Scientist: Which surface does this minibinder cover on its target, the flavin prenyltransferase UbiX? These are the starting sequences.

Target: MRLIVGISGGSCAIYGIGLLKVLKELNIETHLVVTTMGEYVVEHECGFNLEELKKLATYYHDNKNLAAPIASGSFKTDGMVVVPCSMKTLSSIANGYSDNLLTRAADVCIKEGRRVILVPRETPLSAIHLENMLKLVRCGVKVMPASPGFYNQPQTINDLVAFMVGRILDQLDIEHSLYTRWGE

Binder: MTKEELIELVKKSKSAREVYAAARAEGLSKENAAIMAFLRLAYENAGNVNFALTEDHVLQIIELLQ

Computed backbone of the complex, before any changes:
Amino acid sequence: MRLIVGISGGSCAIYGIGLLKVLKELNIETHLVVTTMGEYVVEHECGFNLEELKKLATYYHDNKNLAAPIASGSFKTDGMVVVPCSMKTLSSIANGYSDNLLTRAADVCIKEGRRVILVPRETPLSAIHLENMLKLVRCGVKVMPASPGFYNQPQTINDLVAFMVGRILDQLDIEHSLYTRWGE
Amino acid sequence: MTKEELIELVKKSKSAREVYAAARAEGLSKENAAIMAFLRLAYENAGNVNFALTEDHVLQIIELLQ
């Protein structure tokens, strides 16, 4: 199995790190792309620099490198996850504005009918944001809102990360045991 | 998430139905109002149900609340 993982400048960067760790444990091939703002947010929120992130992925691609294999439909993948997904990145994907590798790779996955999951943090939303989400779901993209950051204070952070990552894996039809399912 | 699960969550969530109605009163489309209601449900139920917005969810909410 081969997955693209995009990290953009949205809050809740720990979900991106958590996903990479779990996919590595599952021995799944990952292609990591990180935006400049995604690098900043990961380091600011989680204390992870880019070199530490690269170690969690099978391959890393510079977001400026439009010659990377994931920029081409001929390089077969099983889907893409953008976690966290900034509203800027979401808008670019929704409107086919593929000026960097992350948004180009998402555009390729949409055109090839591959799974695309975007994990934006819930914020006050404008009508423009909602229309972009509507465009995306009409293209078969799934929009999975991130949990609120303050929700995790009374509980372990690892439990919330495991839950979000497990939901992402469910949308990819990847078997896991990160949590007990409801009614089990 | 099944259609039946979504229907039950919408019926149980006064706040999601109020979000839909308020968005409609402000002139948002049925589709945009349905997205807002779905995201409100996802916020309320983050620990219980897998919430990945799809077009079918938008259409089901419109059918239920229209």

Colleague: It covers a target helix bearing Leu130, Met133, Leu134, Val137 and Arg138, the strand from Lys142 to Met144 with Pro145 just beyond, and another helix bearing Arg167 and Gln171. The binder's third helix lies against the leucines, and its following loop runs along the strand into the fourth helix. All structures and changes in binding here are computed predictions, unconfirmed by measurement. Each trial is compared with the reference, the best design up to that point.

Scientist: What does Asn32Leu do, in the binder's third helix?

Colleague: It is predicted to bind much more tightly, and becomes the reference. Asn32 touches only the target's Leu130, whereas leucine also reaches Glu131 and Leu134. The likely reason is that a nonpolar side chain covers these exposed leucines better than an amide, which is costly to strip of water.

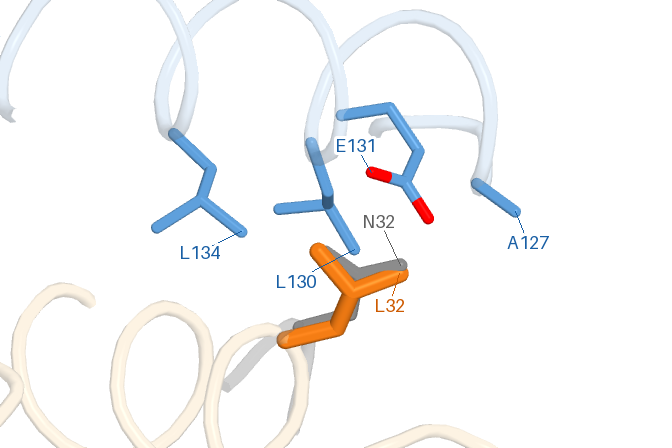
Asn32Leu beside target Leu130, Glu131 and Leu134, with the old side chain gray, the new one orange and target residues blue. Here and below, any dashes link polar atoms that lie close in one sampled model; a bond that most other predictions lack is treated as absent in the text.

Scientist: What about Glu55Lys, in the fourth helix?

Colleague: Predicted affinity is lower, so Glu55 stays. Glutamate rests against the target's Val137 and Arg138, while lysine keeps only Val137. A positive charge is probably unwelcome beside the arginine. A new backbone hydrogen bond between binder Asn48 and target Arg167 does not make up the difference.

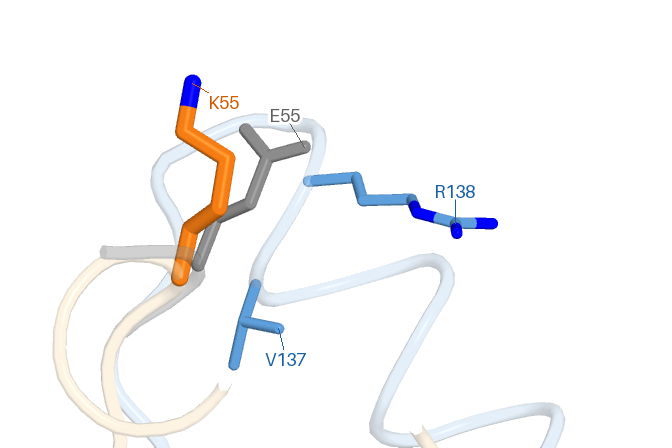
Glu55Lys with target Val137 and Arg138.

Scientist: And Glu31Tyr, back in the third helix?

Colleague: It scores far below the reference and is dropped. Glu31 lies against the target's Leu134 and forms a salt bridge with Arg138. Tyrosine cannot supply that charge pairing, which may matter, but the variant has no reliable modelled placement, so its contacts are unknown.

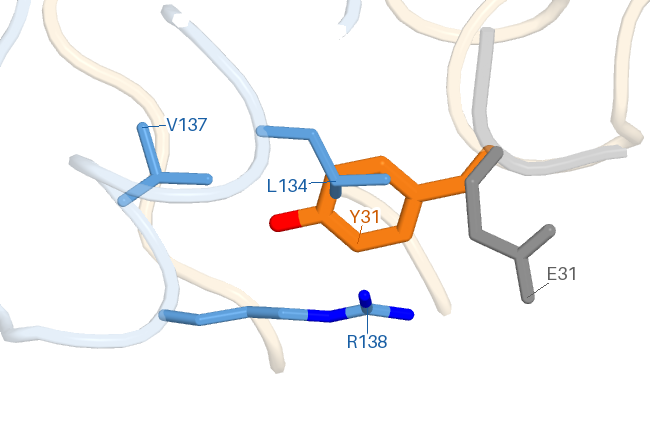
Glu31Tyr laid onto the reference pose, with target Leu134, Val137 and Arg138.

Scientist: How does Thr54Ser fare, in the loop before the fourth helix?

Colleague: It scores about level with the reference, which keeps Thr54. Both side chains lean on the target's Lys142, so threonine's extra methyl group seems to add little.

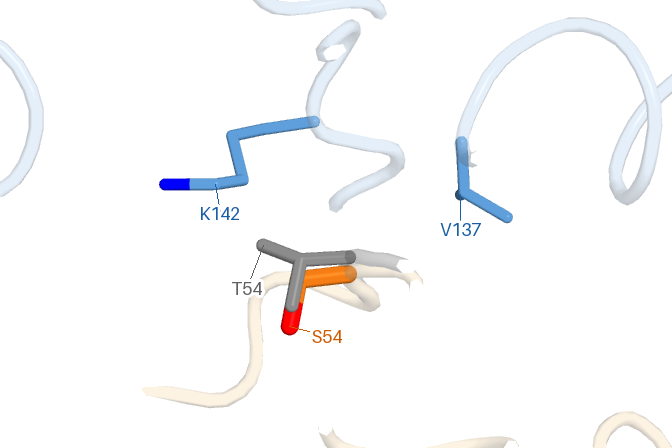
Thr54Ser with target Val137 and Lys142.

Scientist: What happens with Asn50Gly, in the same loop?

Colleague: Predicted affinity is essentially unchanged, and Asn50 stays. Asparagine contacts the target's Arg167 and Gln171 and hydrogen-bonds to the Arg167 backbone, while glycine only grazes them. Those polar contacts may be worth little overall, since water can offer similar hydrogen bonds.

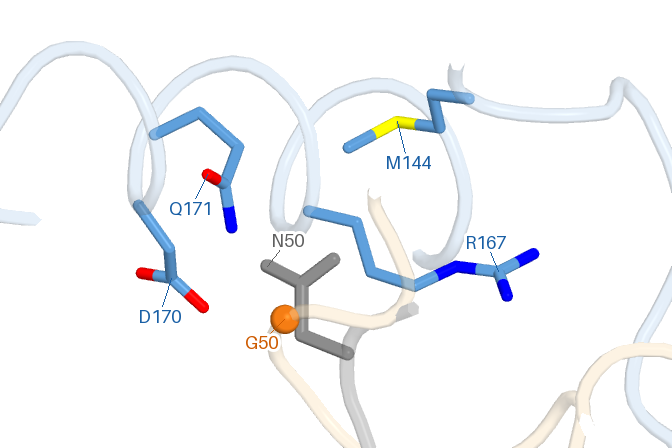
Asn50Gly with target Met144, Arg167, Asp170 and Gln171.

Scientist: What comes of Tyr43Glu, in the third helix?

Colleague: This variant is expected to be a stronger binder, and joins Leu32 in the new reference. Tyr43 has no consistent contact with the target, and glutamate merely brushes its Ser147. The contacts do not explain the gain.

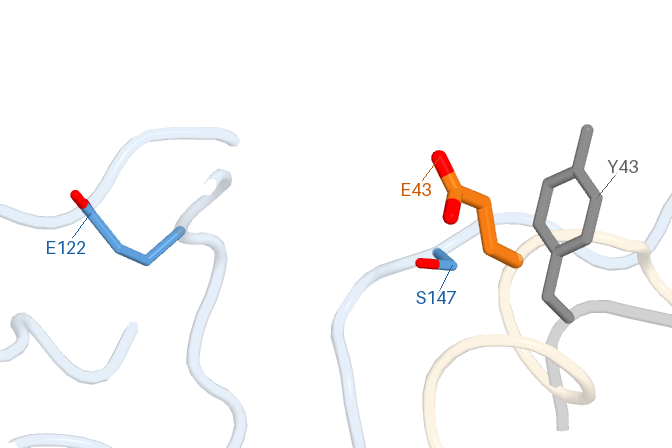
Tyr43Glu with target Glu122 and Ser147.

Scientist: And Glu55Asp?

Colleague: It is inferior by the score, so glutamate remains. Aspartate keeps the charge and still touches the target's Val137 and Arg138, though the hydrogen bond from binder Asn50 to target Gln171 disappears. Taken with the lysine result, this suggests that both charge and length matter. Aspartate is shorter and also generally less suited to a helix.

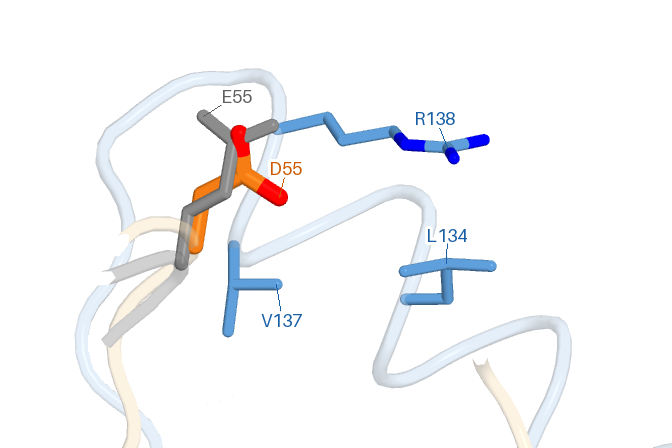
Glu55Asp with target Leu134, Val137 and Arg138.

Scientist: Where does Glu31Arg land?

Colleague: It is predicted to bind far more weakly and is set aside. Glutamate's contact with the target's Leu134 gives way to a complex too uncertain to read. Placing a positive charge near the target's Arg138 is a plausible cause, although uncharged tyrosine also does badly.

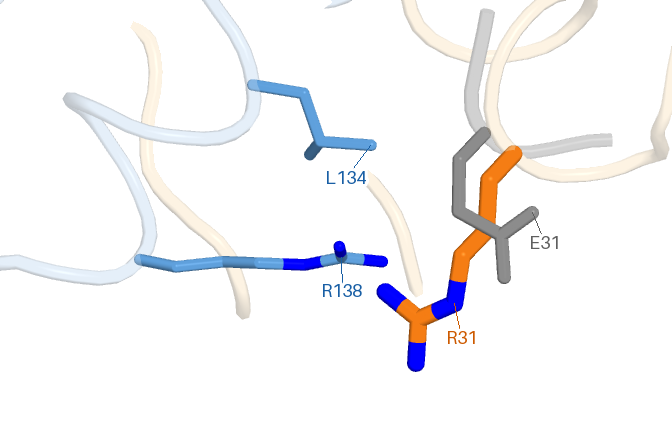
Glu31Arg with target Leu134 and Arg138.

Scientist: What is the effect of Ala52Val, in the loop?

Colleague: The variant is expected to be a weaker binder, so Ala52 stays. Both residues sit against the target's Lys142, Met144 and Gln171. With valine, however, binder Asn50 loses its hydrogen bonds to Arg167 and Gln171, and binder Ile35 loses touch with target Met133. I infer that the branched side chain is too bulky and shifts the binder.

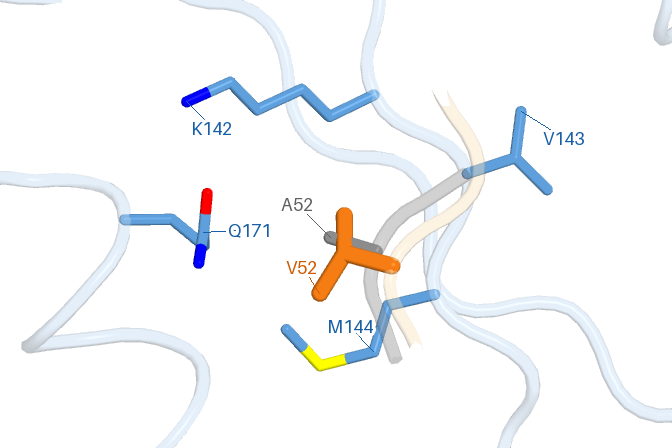
Ala52Val with target Lys142, Val143, Met144 and Gln171.

Scientist: How about Glu31Ile?

Colleague: Predicted affinity is much lower, and the reference stands. Isoleucine might seem a good partner for the target's Leu134, which Glu31 touches, yet no dependable binding arrangement emerges. Aromatic, positive and aliphatic replacements all fare badly, which points to their shared loss of the carboxylate near Arg138.

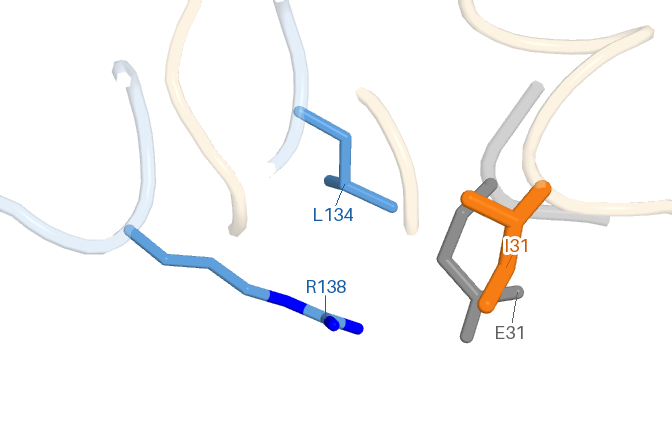
Glu31Ile with target Leu134 and Arg138.

Scientist: What does Phe51Trp do, in the loop?

Colleague: It is superior by the score and is carried forward with Leu32 and Glu43. Phenylalanine only skims the target's Val143, Met144 and Pro145. Tryptophan settles against Met144, Pro145, Pro148, Phe163, Met164 and Arg167, and hydrogen-bonds to the Pro145 backbone. Its larger ring appears to fill a mostly nonpolar pocket, and it has an NH donor that phenylalanine lacks.

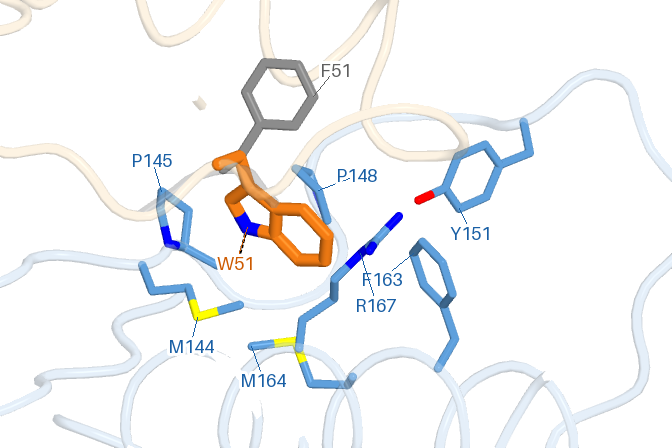
Phe51Trp with target Met144, Pro145, Pro148, Phe163, Met164 and Arg167.

Scientist: And Ala52Val on this new reference?

Colleague: Here it scores far below the reference, and alanine again stays. Valine keeps alanine's contacts with the target's Lys142, Met144 and Gln171, but its neighbours suffer. Binder Trp51 loses Met144, and Asn50 loses both Gln171 and its hydrogen bond to the Arg167 backbone. With the pocket filled, the loop may have even less room to adjust.

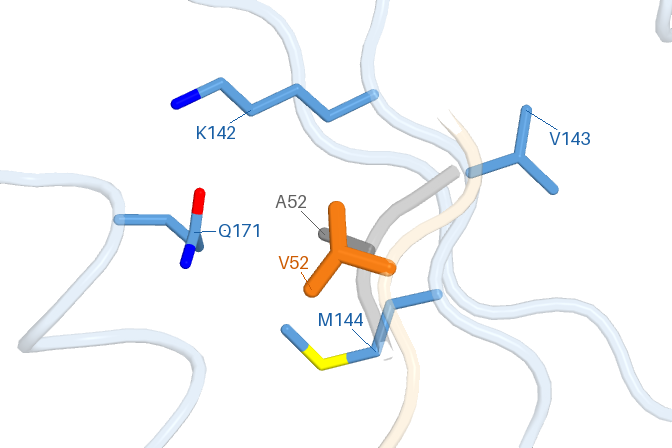
Ala52Val in the Trp51 design, with target Lys142, Val143, Met144 and Gln171.

Scientist: What about Ala22Arg, in the second helix?

Colleague: It is predicted to bind about as tightly as the reference and is not adopted. Neither residue makes lasting contact with the target, so the added charge has no evident partner there.

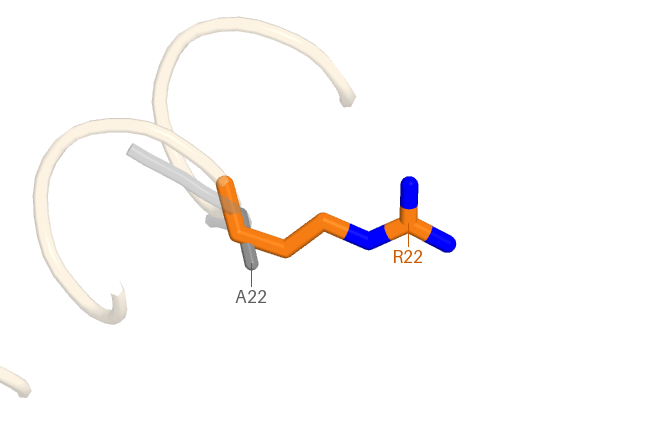
Ala22Arg, with no target residue close enough to draw.

Scientist: And Gln60Ile, in the fourth helix?

Colleague: The two designs are comparable by the score, so Gln60 remains. Neither glutamine nor isoleucine engages the target, and extra nonpolar surface presumably offers little without something to cover.

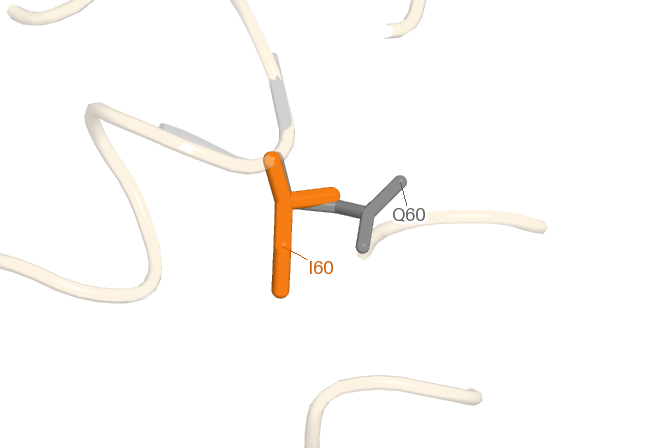
Gln60Ile, with no target residue near enough to show.

Scientist: How does Val58Phe turn out, in the same helix?

Colleague: It is expected to be a much weaker binder, so Val58 is kept. Valine lightly touches the target's Leu134 and Val137, and phenylalanine presses against both. But binder Ile35 loses Met133, and Trp51 loses Met144 and its hydrogen bond to Pro145. The ring probably acts as a wedge, gaining local contact at the expense of the wider fit.

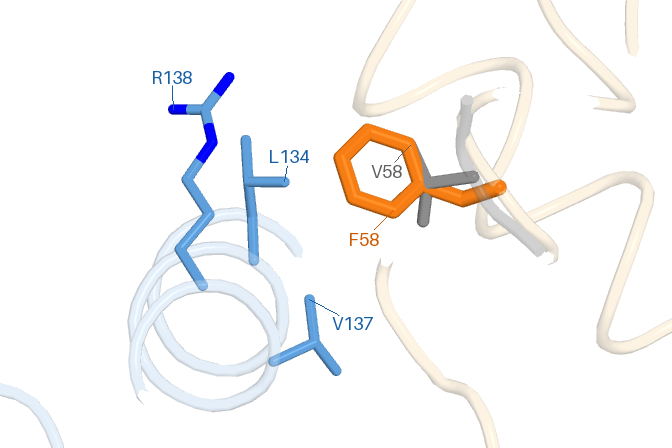
Val58Phe with target Leu134, Val137 and Arg138.

Scientist: What follows from Leu28Met, in the loop before the third helix?

Colleague: Predicted affinity hardly moves, and Leu28 stays. Leucine grazes the target's Ala127, while methionine lies against Leu130. Binder Leu32, Ile35 and Met36 already cover that leucine, which may leave little to gain.

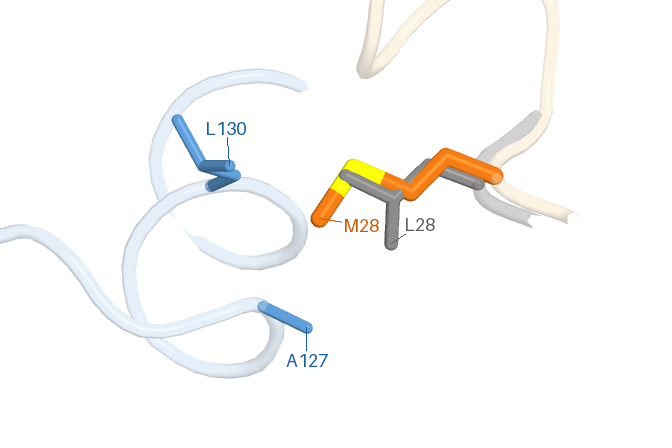
Leu28Met with target Ala127 and Leu130.

Scientist: And Asn48Glu, in the loop after the third helix?

Colleague: It scores much the same as the reference and is not kept. Both residues make only glancing contact with the target's Arg167. No salt bridge appears, so a nearby opposite charge seems insufficient by itself.

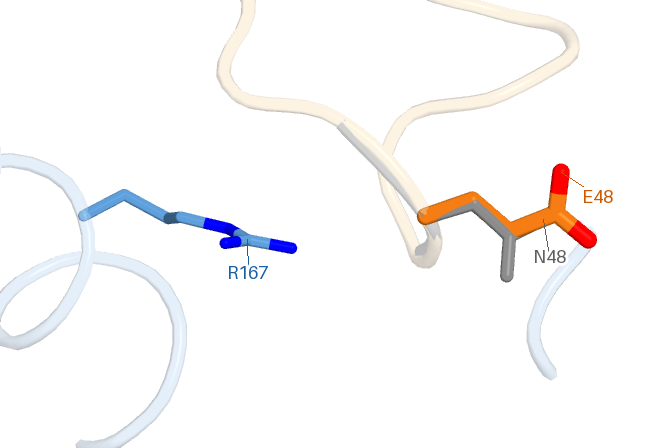
Asn48Glu with target Arg167.

Scientist: Which design is best overall?

Colleague: The one carrying Asn32Leu/Tyr43Glu/Phe51Trp. It is predicted to bind far more tightly than the starting design, and its interface is modelled with confidence.

Final binder: MTKEELIELVKKSKSAREVYAAARAEGLSKELAAIMAFLRLAEENAGNVNWALTEDHVLQIIELLQ

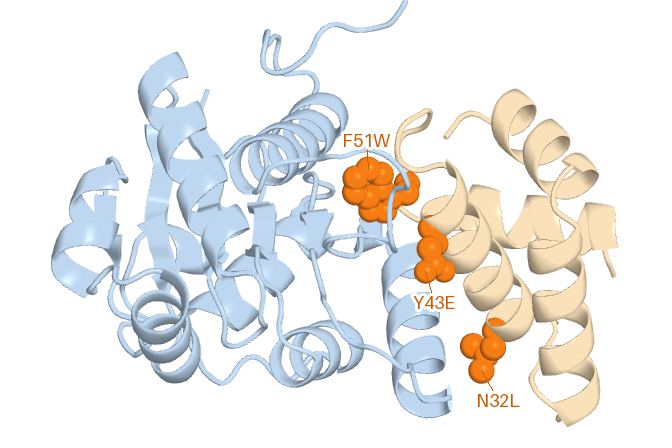
The whole final complex, with the target pale blue, the binder pale orange and the side chains that differ from the start as orange spheres.

Scientist: So what does this target want from a binder?

Colleague: The predictions favor nonpolar cover in two places. Binder Leu32, alongside Ile35 and Met36, covers the patch around target Leu130 and Leu134. Binder Trp51 fills the pocket between target Met144, Pro145 and Phe163 and adds a backbone hydrogen bond. Binder Leu39 also rests on Pro145, and Leu53 pairs its backbone with target Val143, though positions 35, 36, 39 and 53 are not tested by any change.

Near the target's Arg138, the predictions favor glutamate at binder positions 31 and 55, with 31 the more sensitive. They also prefer glutamate to tyrosine at 43, for unclear reasons. Positions 22, 28, 48, 50, 54 and 60 tolerate the change tried at each. What they disfavor is replacing glutamate at 31 or 55, even with aspartate at 55, and adding bulk at Ala52 or Val58, where small side chains appear to let the rest of the interface sit flush.